# Redesigning a minibinder against a Bradyrhizobium dehydrogenase

The target was a short subunit dehydrogenase from Bradyrhizobium.

Target sequence: MVARGWGRIIFISTSLDTMLDPGHVMYGMTKASGEAFIAALAASLRSTGVTANVLLPGGPIATRMAAEMGDPKALLQPEIMAAPITWLASDASSDVTGRRFIAAKWNTALPPAQAAQAASSPAAWAGYGDTSIKPL

Starting binder sequence: MIIIDRDKKTLRIVSFPKGKGVLEMPLEDAMSKDGTFRFDAKKTLEGIDEYEKVDPSEALKVFREYVKKNAKNGILSLSIVTFMRVVAAFQ

This is the structural model for those sequences.
Amino acid sequence: MVARGWGRIIFISTSLDTMLDPGHVMYGMTKASGEAFIAALAASLRSTGVTANVLLPGGPIATRMAAEMGDPKALLQPEIMAAPITWLASDASSDVTGRRFIAAKWNTALPPAQAAQAASSPAAWAGYGDTSIKPL
Amino acid sequence: MIIIDRDKKTLRIVSFPKGKGVLEMPLEDAMSKDGTFRFDAKKTLEGIDEYEKVDPSEALKVFREYVKKNAKNGILSLSIVTFMRVVAAFQ
């Protein structure tokens, strides 16, 4: 049965470097758990009309800490988040779930579906360090 | 976390894993051409109060004062820059 709902869940995450920063252990733990949560949620929501995806800026953006450490004009502009959020909120993204989007890689000169494909990869580090131990 | 609900025609910003909704806007305003997002100021203040019951912080106190100073006719208008800073405060 096709689900009757329609929804979009977008988890705002951060780069792996920030995620693993020893100066921000609780922040990194929260972001890593959120990515894993989204990957699992996307799988459980297959064919329901609800998609779940991860979006991150892809570089330093106007956070309090990043602004304190550098020239605010040198930071990534938060406006880069607008195009991917708009597309993920639309019907055009209905087939896209369980993916990790990097806003800085979103090329607005491309048709939106091509920009989305180029700016994304599977969420939650799919394929990294296969967790199953194979028999010897 | 951003949750979009078509039946309600809303976009909500909620903290993870606590899941409390604190910012809510019409979906049309999330796609605005002028790059601003418009929230109900009263609901935003109520959402801050509810979130503080779970996780008080100086960032929330700063945001509450920002809402009080910058709301106009019951509407809080945020640029994309300020919007993303608010999202970061609820992470």
């Amino acid at each position: 049965m096709v689900a009757r709902g329609w929804g979009r869940i977008i988890f705002i995450s951060t780069s792996l470097d920030t995620m693993l920063d020893p100066g921000h252990v609780m922040y990194g733990m929260t972001k890593a758990s959120g990515e894993a949560f989204i990957a699992a949620l996307a799988a459980s929501l297959r064919s329901t009309g609800v998609t779940a995806n991860v979006l991150l800026p892809g570089g330093p953006i106007a956070t309090r800490m990043a602004a304190e450490m550098g020239d605010p004009k040198a930071l990534l502009q938060p406006e880069i988040m607008a195009a991917p959020i708009t597309w993920l909120a639309s019907d055009a993204s209905s087939d896209v779930t369980g993916r990790r989007f990097i806003a800085a890689k979103w090329n607005t000169a491309l048709p939106p579906a091509q920009a989305a494909q180029a700016a994304s990869s599977p969420a939650a580090w799919a394929g990294y360090g296969d967790t199953s131990i194979k028999p010897l | 976390m951003i949750i979009i609900d078509r039946d309600k025609k809303t976009l909500r910003i909620v903290s993870f894993p606590k899941g409390k909704g604190v910012l809510e806007m019409p979906l049309e305003d999330a796609m605005s051409k002028d790059g601003t997002f418009r929230f109900d100021a009263k609901k935003t203040l109520e959402g801050i109060d509810e979130y503080e019951k779970v996780d008080p912080s100086e960032a929330l106190k700063v945001f509450r004062e920002y809402v009080k100073k910058n709301a106009k006719n019951g509407i809080l208008s945020l640029s994309i820059v300020t919007f993303m800073r608010v999202v970061a405060a609820f992470q």

Every structure and outcome here was computed from a predicted binding interface, not measured.

## The sheet and the third helix

Step 1 changed the binder with Val14→Ile, Ala30→Phe and Ser32→Glu. Predicted binding by this variant trailed far behind that of the starting design, which remained the template, the best design so far. None of the original residues had steady target contacts, and the variant could not be placed reliably, so the contacts did not reveal which change was responsible.

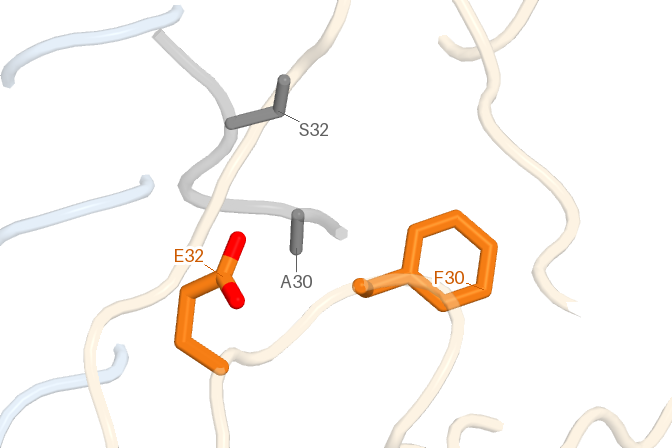
Ala30→Phe and Ser32→Glu are shown with old side chains gray and new ones orange, with no target residue (blue in close-ups) near enough to draw. Each close-up shows one of several predicted models, with close polar atoms joined by dashes; the text counts only contacts that most of the models share.

Step 2, Ile80→Pro in the binder's third helix, enhanced predicted affinity and became the template. Ile80 had made no steady contact, whereas the proline rested against target Ala82. The binder also shifted, bringing its Phe37 onto target Ala89, its Phe83 onto target Ile85 and its Arg85 onto target Pro78. The compact ring probably allowed a closer fit along this largely nonpolar stretch of the target.

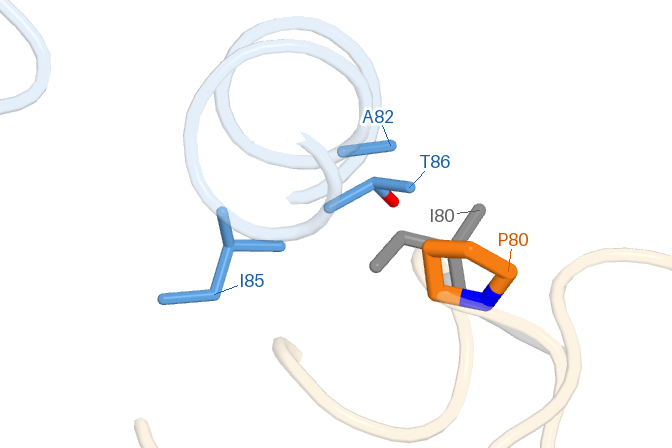
Ile80→Pro is shown with target Ala82, Ile85 and Thr86, the old binder laid onto the new pose.

Step 3 combined Ile4→Leu, Arg6→Val and Phe37→Val. With these, the modelled association seemed to deteriorate sharply, and they were discarded. In the template, Ile4 on the first strand had packed against target Trp6, Arg8 and Ala89 and shared a backbone hydrogen bond with that arginine. Binder Arg6, in the following loop, had lain against target Trp6 and formed a salt bridge with target Asp91, while binder Phe37 had touched target Ala89. The variant had no dependable placement, and the damage could not be assigned to any single change.

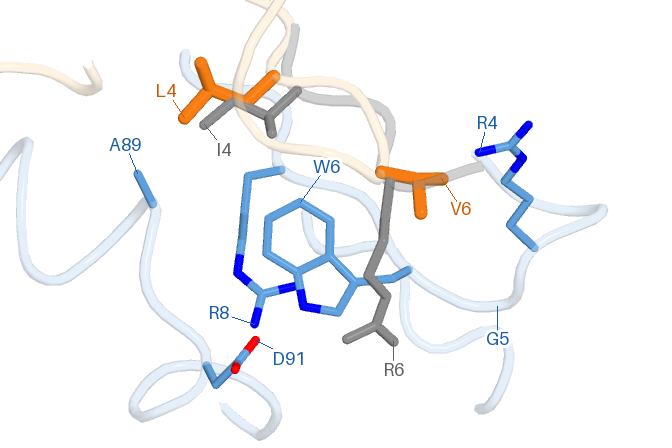
Ile4→Leu and Arg6→Val appear with target residues including Trp6, Arg8, Ala89 and Asp91.

Step 4 made Phe39→Leu in the fifth strand. Judged against the template, it conferred greatly diminished predicted binding and was dropped. Neither side chain contacted the target steadily, yet the binder moved. Its Pro17, Phe37 and Phe83 left target Thr30, Ala89 and Ile85, respectively, while its Phe16, Met31 and Gln91 found new contacts. The effect looked indirect, perhaps arising from altered packing within the binder.

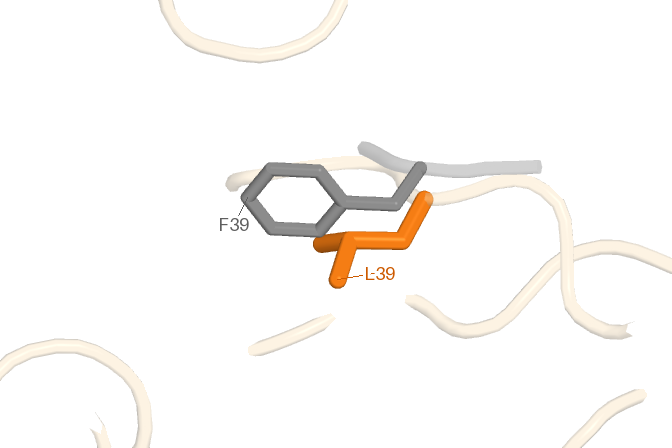
Phe39→Leu is shown with the old binder laid onto the new pose and no target residue in range.

Step 5 introduced Asp5→Met in the first strand. Computed binding by this variant fell far short of the template's, so aspartate stayed. Asp5 had touched target Met1, but the methionine variant gave no trustworthy complex to inspect. A long nonpolar side chain may have disturbed the strand that paired with the target, though this was only a guess.

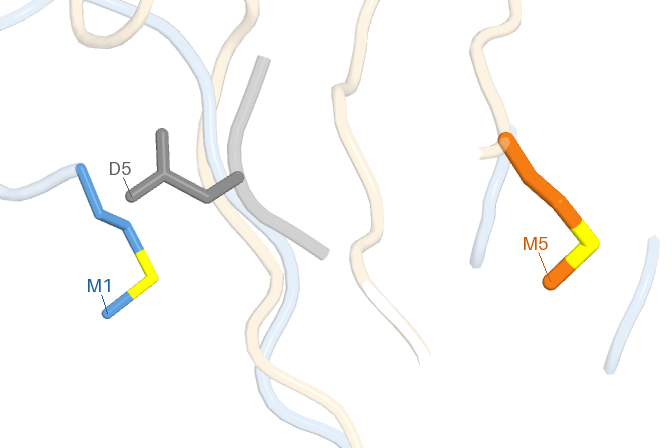
Asp5→Met is shown near target Met1, the variant laid onto the earlier design's pose.

Step 6, the Phe37→Ala substitution in the fifth strand, reduced predicted affinity and was not kept. The ring had reached target Ala89, which the alanine could not, and binder Phe83 also lost its contact with target Ile85. A bulky side chain here apparently both covered a small nonpolar spot and helped seat the third helix.

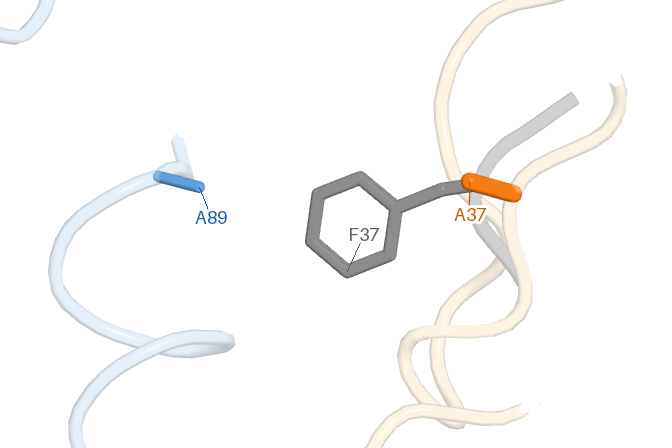
Phe37→Ala appears beside target Ala89.

Step 7 made Met31→Ser in the fourth strand, and the modelled association seemed to hold. Methionine had only grazed target Thr86 and Ala89, and serine made no lasting contact, so there was probably little to lose. With no gain either, the template kept Met31.

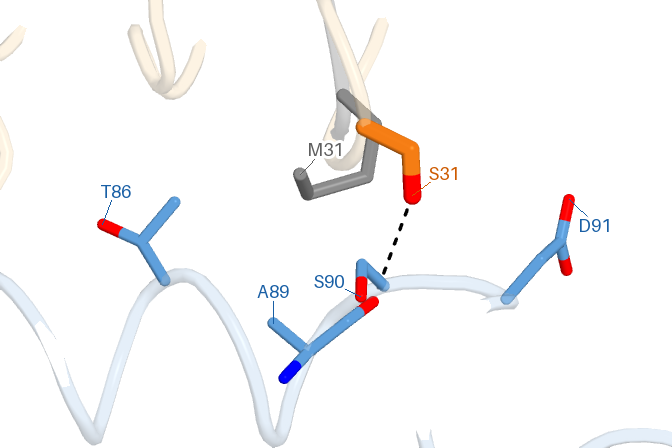
Met31→Ser is shown with target Thr86, Ala89, Ser90 and Asp91.

Step 8 reversed a charge in the third helix with Arg85→Glu. Relative to the template, it conferred diminished predicted binding and was rejected. Arginine had leaned on target Pro78 and formed a salt bridge with target Glu79. Glutamate did neither, and it was plausibly repelled by that acidic neighbour. The binder shifted and picked up some contacts elsewhere, but its Pro17, Phe37 and Val81 came away from target Thr30, Ala89 and Glu79.

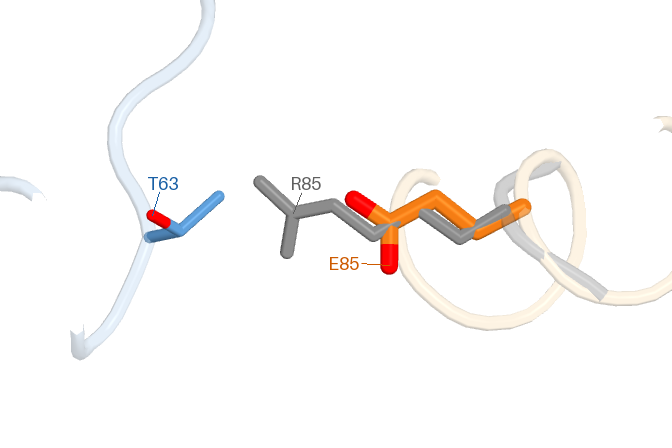
Arg85→Glu is shown with target Thr63, the old binder laid onto the new pose.

## Around target Ala89, Ser90 and the preceding helix

Step 9 combined Ala30→Phe, Ser32→Glu and Thr36→Ser. Predicted binding by this variant surpassed that of the template, and all three changes were carried forward. None of the old residues had engaged the target steadily. Now Phe30, on the fourth strand, covered target Ala89 and Ser90. Glu32, in the next loop, touched target Ser90 and hydrogen bonded to the backbone of target Asp91, despite lying near its negative charge. Binder Ser36 made no steady contact.

Two of these changes had also been part of the losing variant in step 1. That cast suspicion on Val14→Ile without isolating it, since Pro80 and Ser36 were also new in the binder.

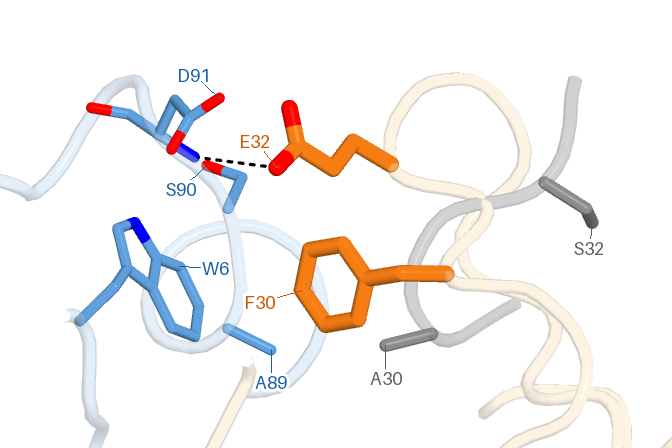
Ser32→Glu and Ala30→Phe appear with target Trp6, Ala89, Ser90 and Asp91, the old binder laid onto the new pose.

Step 10, the Phe30→Pro substitution, lowered computed affinity, so phenylalanine stayed. Proline lost the ring's contacts with target Ala89 and Ser90, and binder Glu32 lost its hold on target Ser90 and Asp91. Binder Met31 reached target Ala89 without making up the difference. Proline lacks a backbone NH and generally suits strands poorly, so local distortion may have added to the cost of removing the aromatic ring.

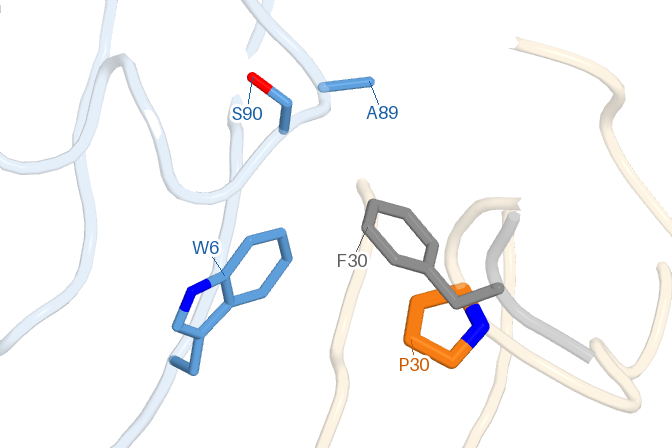
Phe30→Pro is shown with target Trp6, Ala89 and Ser90.

Step 11 brought together Asp7→Glu, Phe30→Leu and Ala88→Gly. With these, the predicted association seemed to deteriorate badly, and none was retained. Leu30 touched target Trp6 in place of Ala89 and Ser90. Binder loop position 7 went from brushing target Gly5 and Trp6 to brushing Arg4, and binder position 88 had no steady contact either way. As the binder moved, its Glu32 left target Ser90 and Asp91, and its Phe83 left target Ile85. Losing the ring could have mattered, as could glycine loosening the third helix, but the effects were not separable.

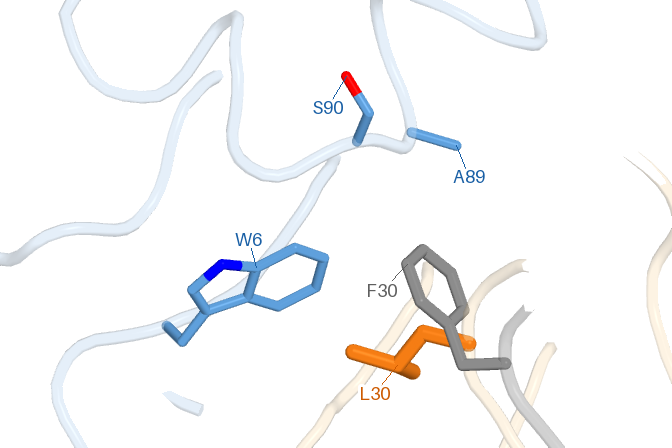
Phe30→Leu appears with target Trp6, Ala89 and Ser90.

Step 12 placed Met84→Gln in the third helix. Judged against the template, it conferred much weaker modelled binding and was dropped. Methionine had nestled among target Pro78, Met81 and Ile85, and glutamine kept the latter two contacts. The binder shifted, gaining some contacts but pulling its Phe30 and Glu32 off target Ser90. Because the two side chains are similar in length, the likelier problem was a polar amide pressed against a nonpolar patch.

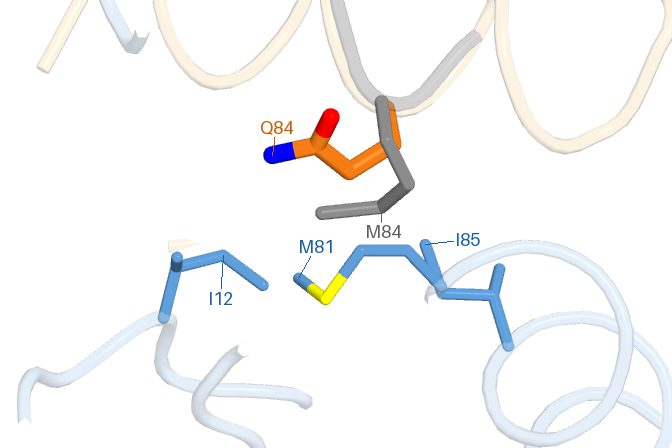
Met84→Gln is shown with target Ile12, Met81 and Ile85, the old binder laid onto the new pose.

Step 13 restored a starting residue with Glu32→Ser. Predicted binding by this variant trailed that of the template, which kept glutamate. Serine reached neither target Ser90 nor the backbone of target Asp91. In the shifted complex, binder Phe30 also lost target Ser90, although binder Met31 gained target Thr86. This single reversal suggested that Glu32 had contributed in step 9, its reach and hydrogen bond outweighing the nearby like charge.

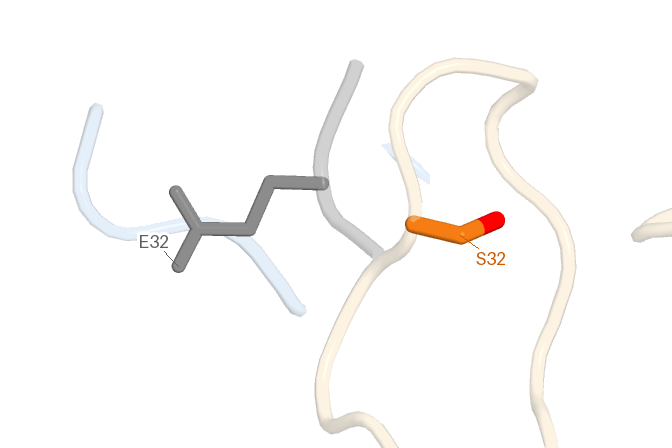
Glu32→Ser is shown with the old binder laid onto the new pose and no target residue close enough to draw.

## The first strand and target Trp6

Step 14, Arg6→Ala in the loop after the first strand, sharply reduced predicted affinity and was rejected. Alanine kept both the backbone hydrogen bond and a contact with target Trp6, and even added contacts with target Val2 and Ala3. What disappeared was the salt bridge to target Asp91. That charge pair, perhaps together with arginine's long reach alongside the tryptophan, appeared to be worth much more than the added contacts.

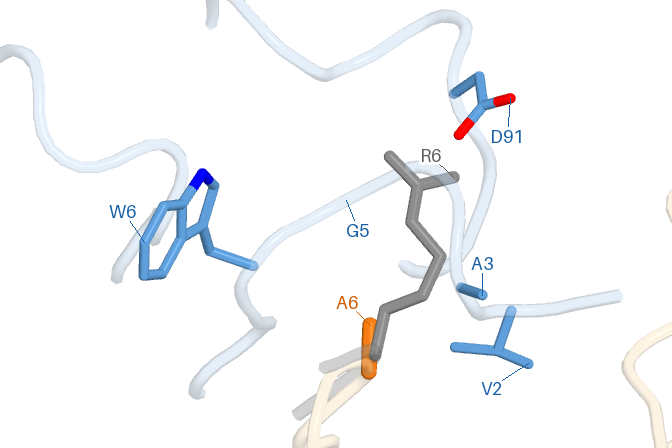
Arg6→Ala appears with target Val2, Ala3, Gly5, Trp6 and Asp91.

Step 15 shortened a first-strand side chain with Ile4→Val. The computed association seemed to deteriorate severely, and isoleucine stayed. Valine still touched target Trp6 and kept the backbone hydrogen bond to target Arg8, but it no longer packed against target Arg8 or Ala89. Binder Arg6 also lost its backbone hydrogen bond to target Trp6. Removing just one carbon probably left this spot underfilled and loosened the neighbouring backbone pairing.

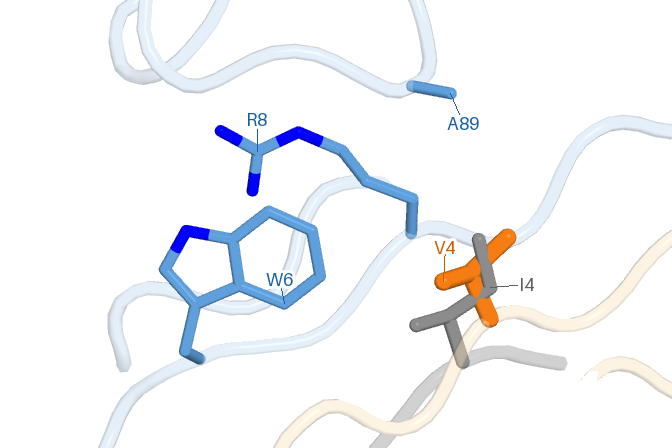
Ile4→Val is shown with target Trp6, Arg8 and Ala89.

## Behind the contact surface

Step 16 made Leu60→Thr in the binder's second helix. Compared with the template, it conferred improved predicted binding and was carried forward. Neither leucine nor threonine contacted the target steadily, so the contacts did not explain the gain. A subtle adjustment within the binder was one possibility.

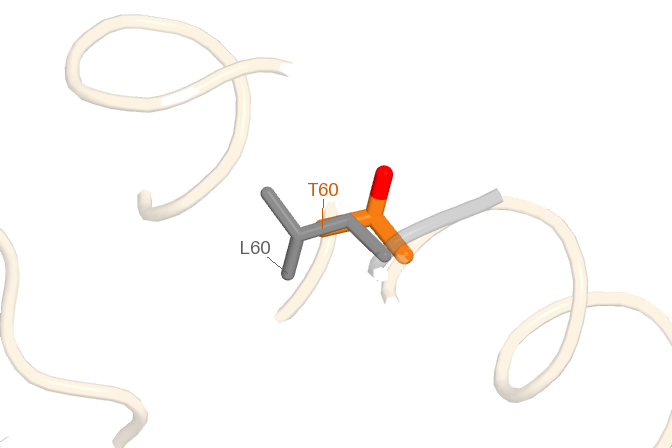
Leu60→Thr is shown with no target residue near enough to include.

Step 17 introduced Glu65→Ala in the same helix. Modelled binding by this variant resembled that of the template, which was left unchanged. Neither residue had a lasting target contact, consistent with this charge mattering little to the interface.

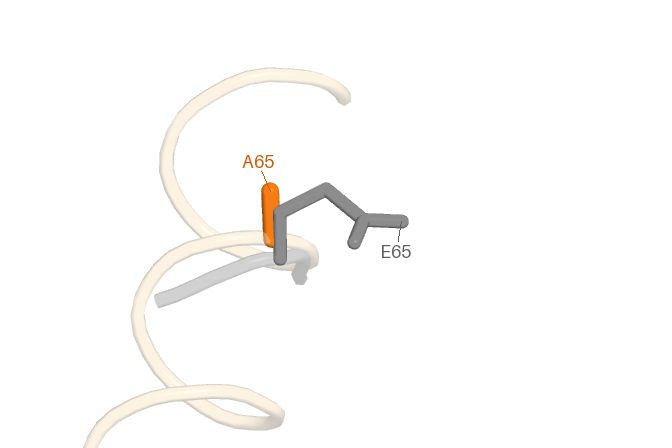
Glu65→Ala appears without any target residue in range.

Step 18 tried Phe39→Leu again, now on the current template. The substitution was roughly neutral with respect to predicted affinity and was not adopted. As in step 4, neither side chain engaged the target steadily, but the large penalty did not recur. The intervening changes at binder positions 30, 32, 36 and 60 may have made the complex more tolerant, although the contacts could not establish that.

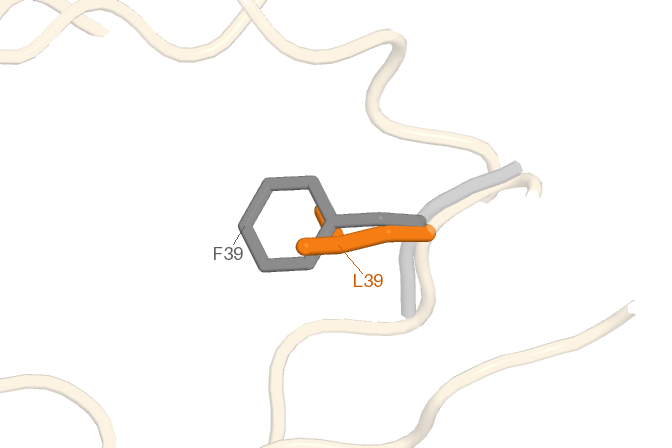
Phe39→Leu is shown with no target residue close enough to draw.

## The whole interface

The best design overall came from step 16 and carried Ala30→Phe, Ser32→Glu, Thr36→Ser, Leu60→Thr and Ile80→Pro. Its predicted binding was far better than that of the starting design, and its interface was modelled with confidence.

Final binder sequence: MIIIDRDKKTLRIVSFPKGKGVLEMPLEDFMEKDGSFRFDAKKTLEGIDEYEKVDPSEATKVFREYVKKNAKNGILSLSPVTFMRVVAAFQ

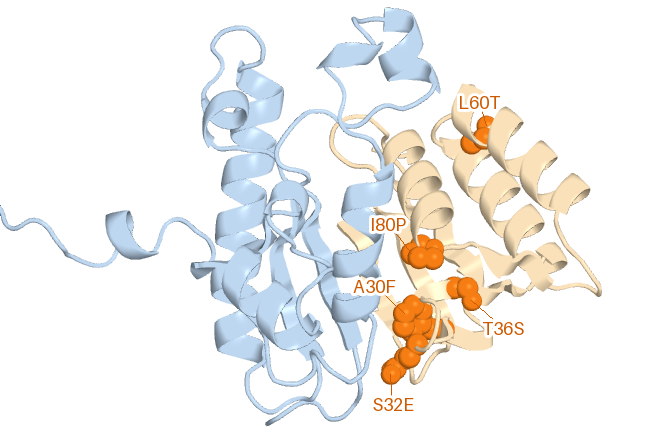
The whole final complex is shown with the target pale blue, the binder pale orange and the side chains that differ from the start as orange spheres.

The predictions favored a binder whose first strand paired with the target's, with Ile2 and Ile4 making backbone hydrogen bonds to target Ile10 and Arg8. Binder position 4 did best with the full bulk of isoleucine, and position 6 with an arginine reaching target Asp91. In the third helix, they favored a compact Pro80 against target Ala82, a nonpolar Met84 against target Met81 and Ile85, and a positive Arg85 beside target Glu79. Around target Ala89 and Ser90, they favored aromatic rings at binder positions 30 and 37, with a glutamate at 32 long enough to reach the target's backbone.

The changes to avoid, by these predictions, were shrinking the side chains at binder positions 4, 6, 32 or 37, putting proline at 30 or methionine at 5, making 84 polar, and reversing the charge at 85. Binder positions 31 and 65 tolerated the changes tried, while 39 and 60 showed that a residue with no steady target contact could still alter predicted binding.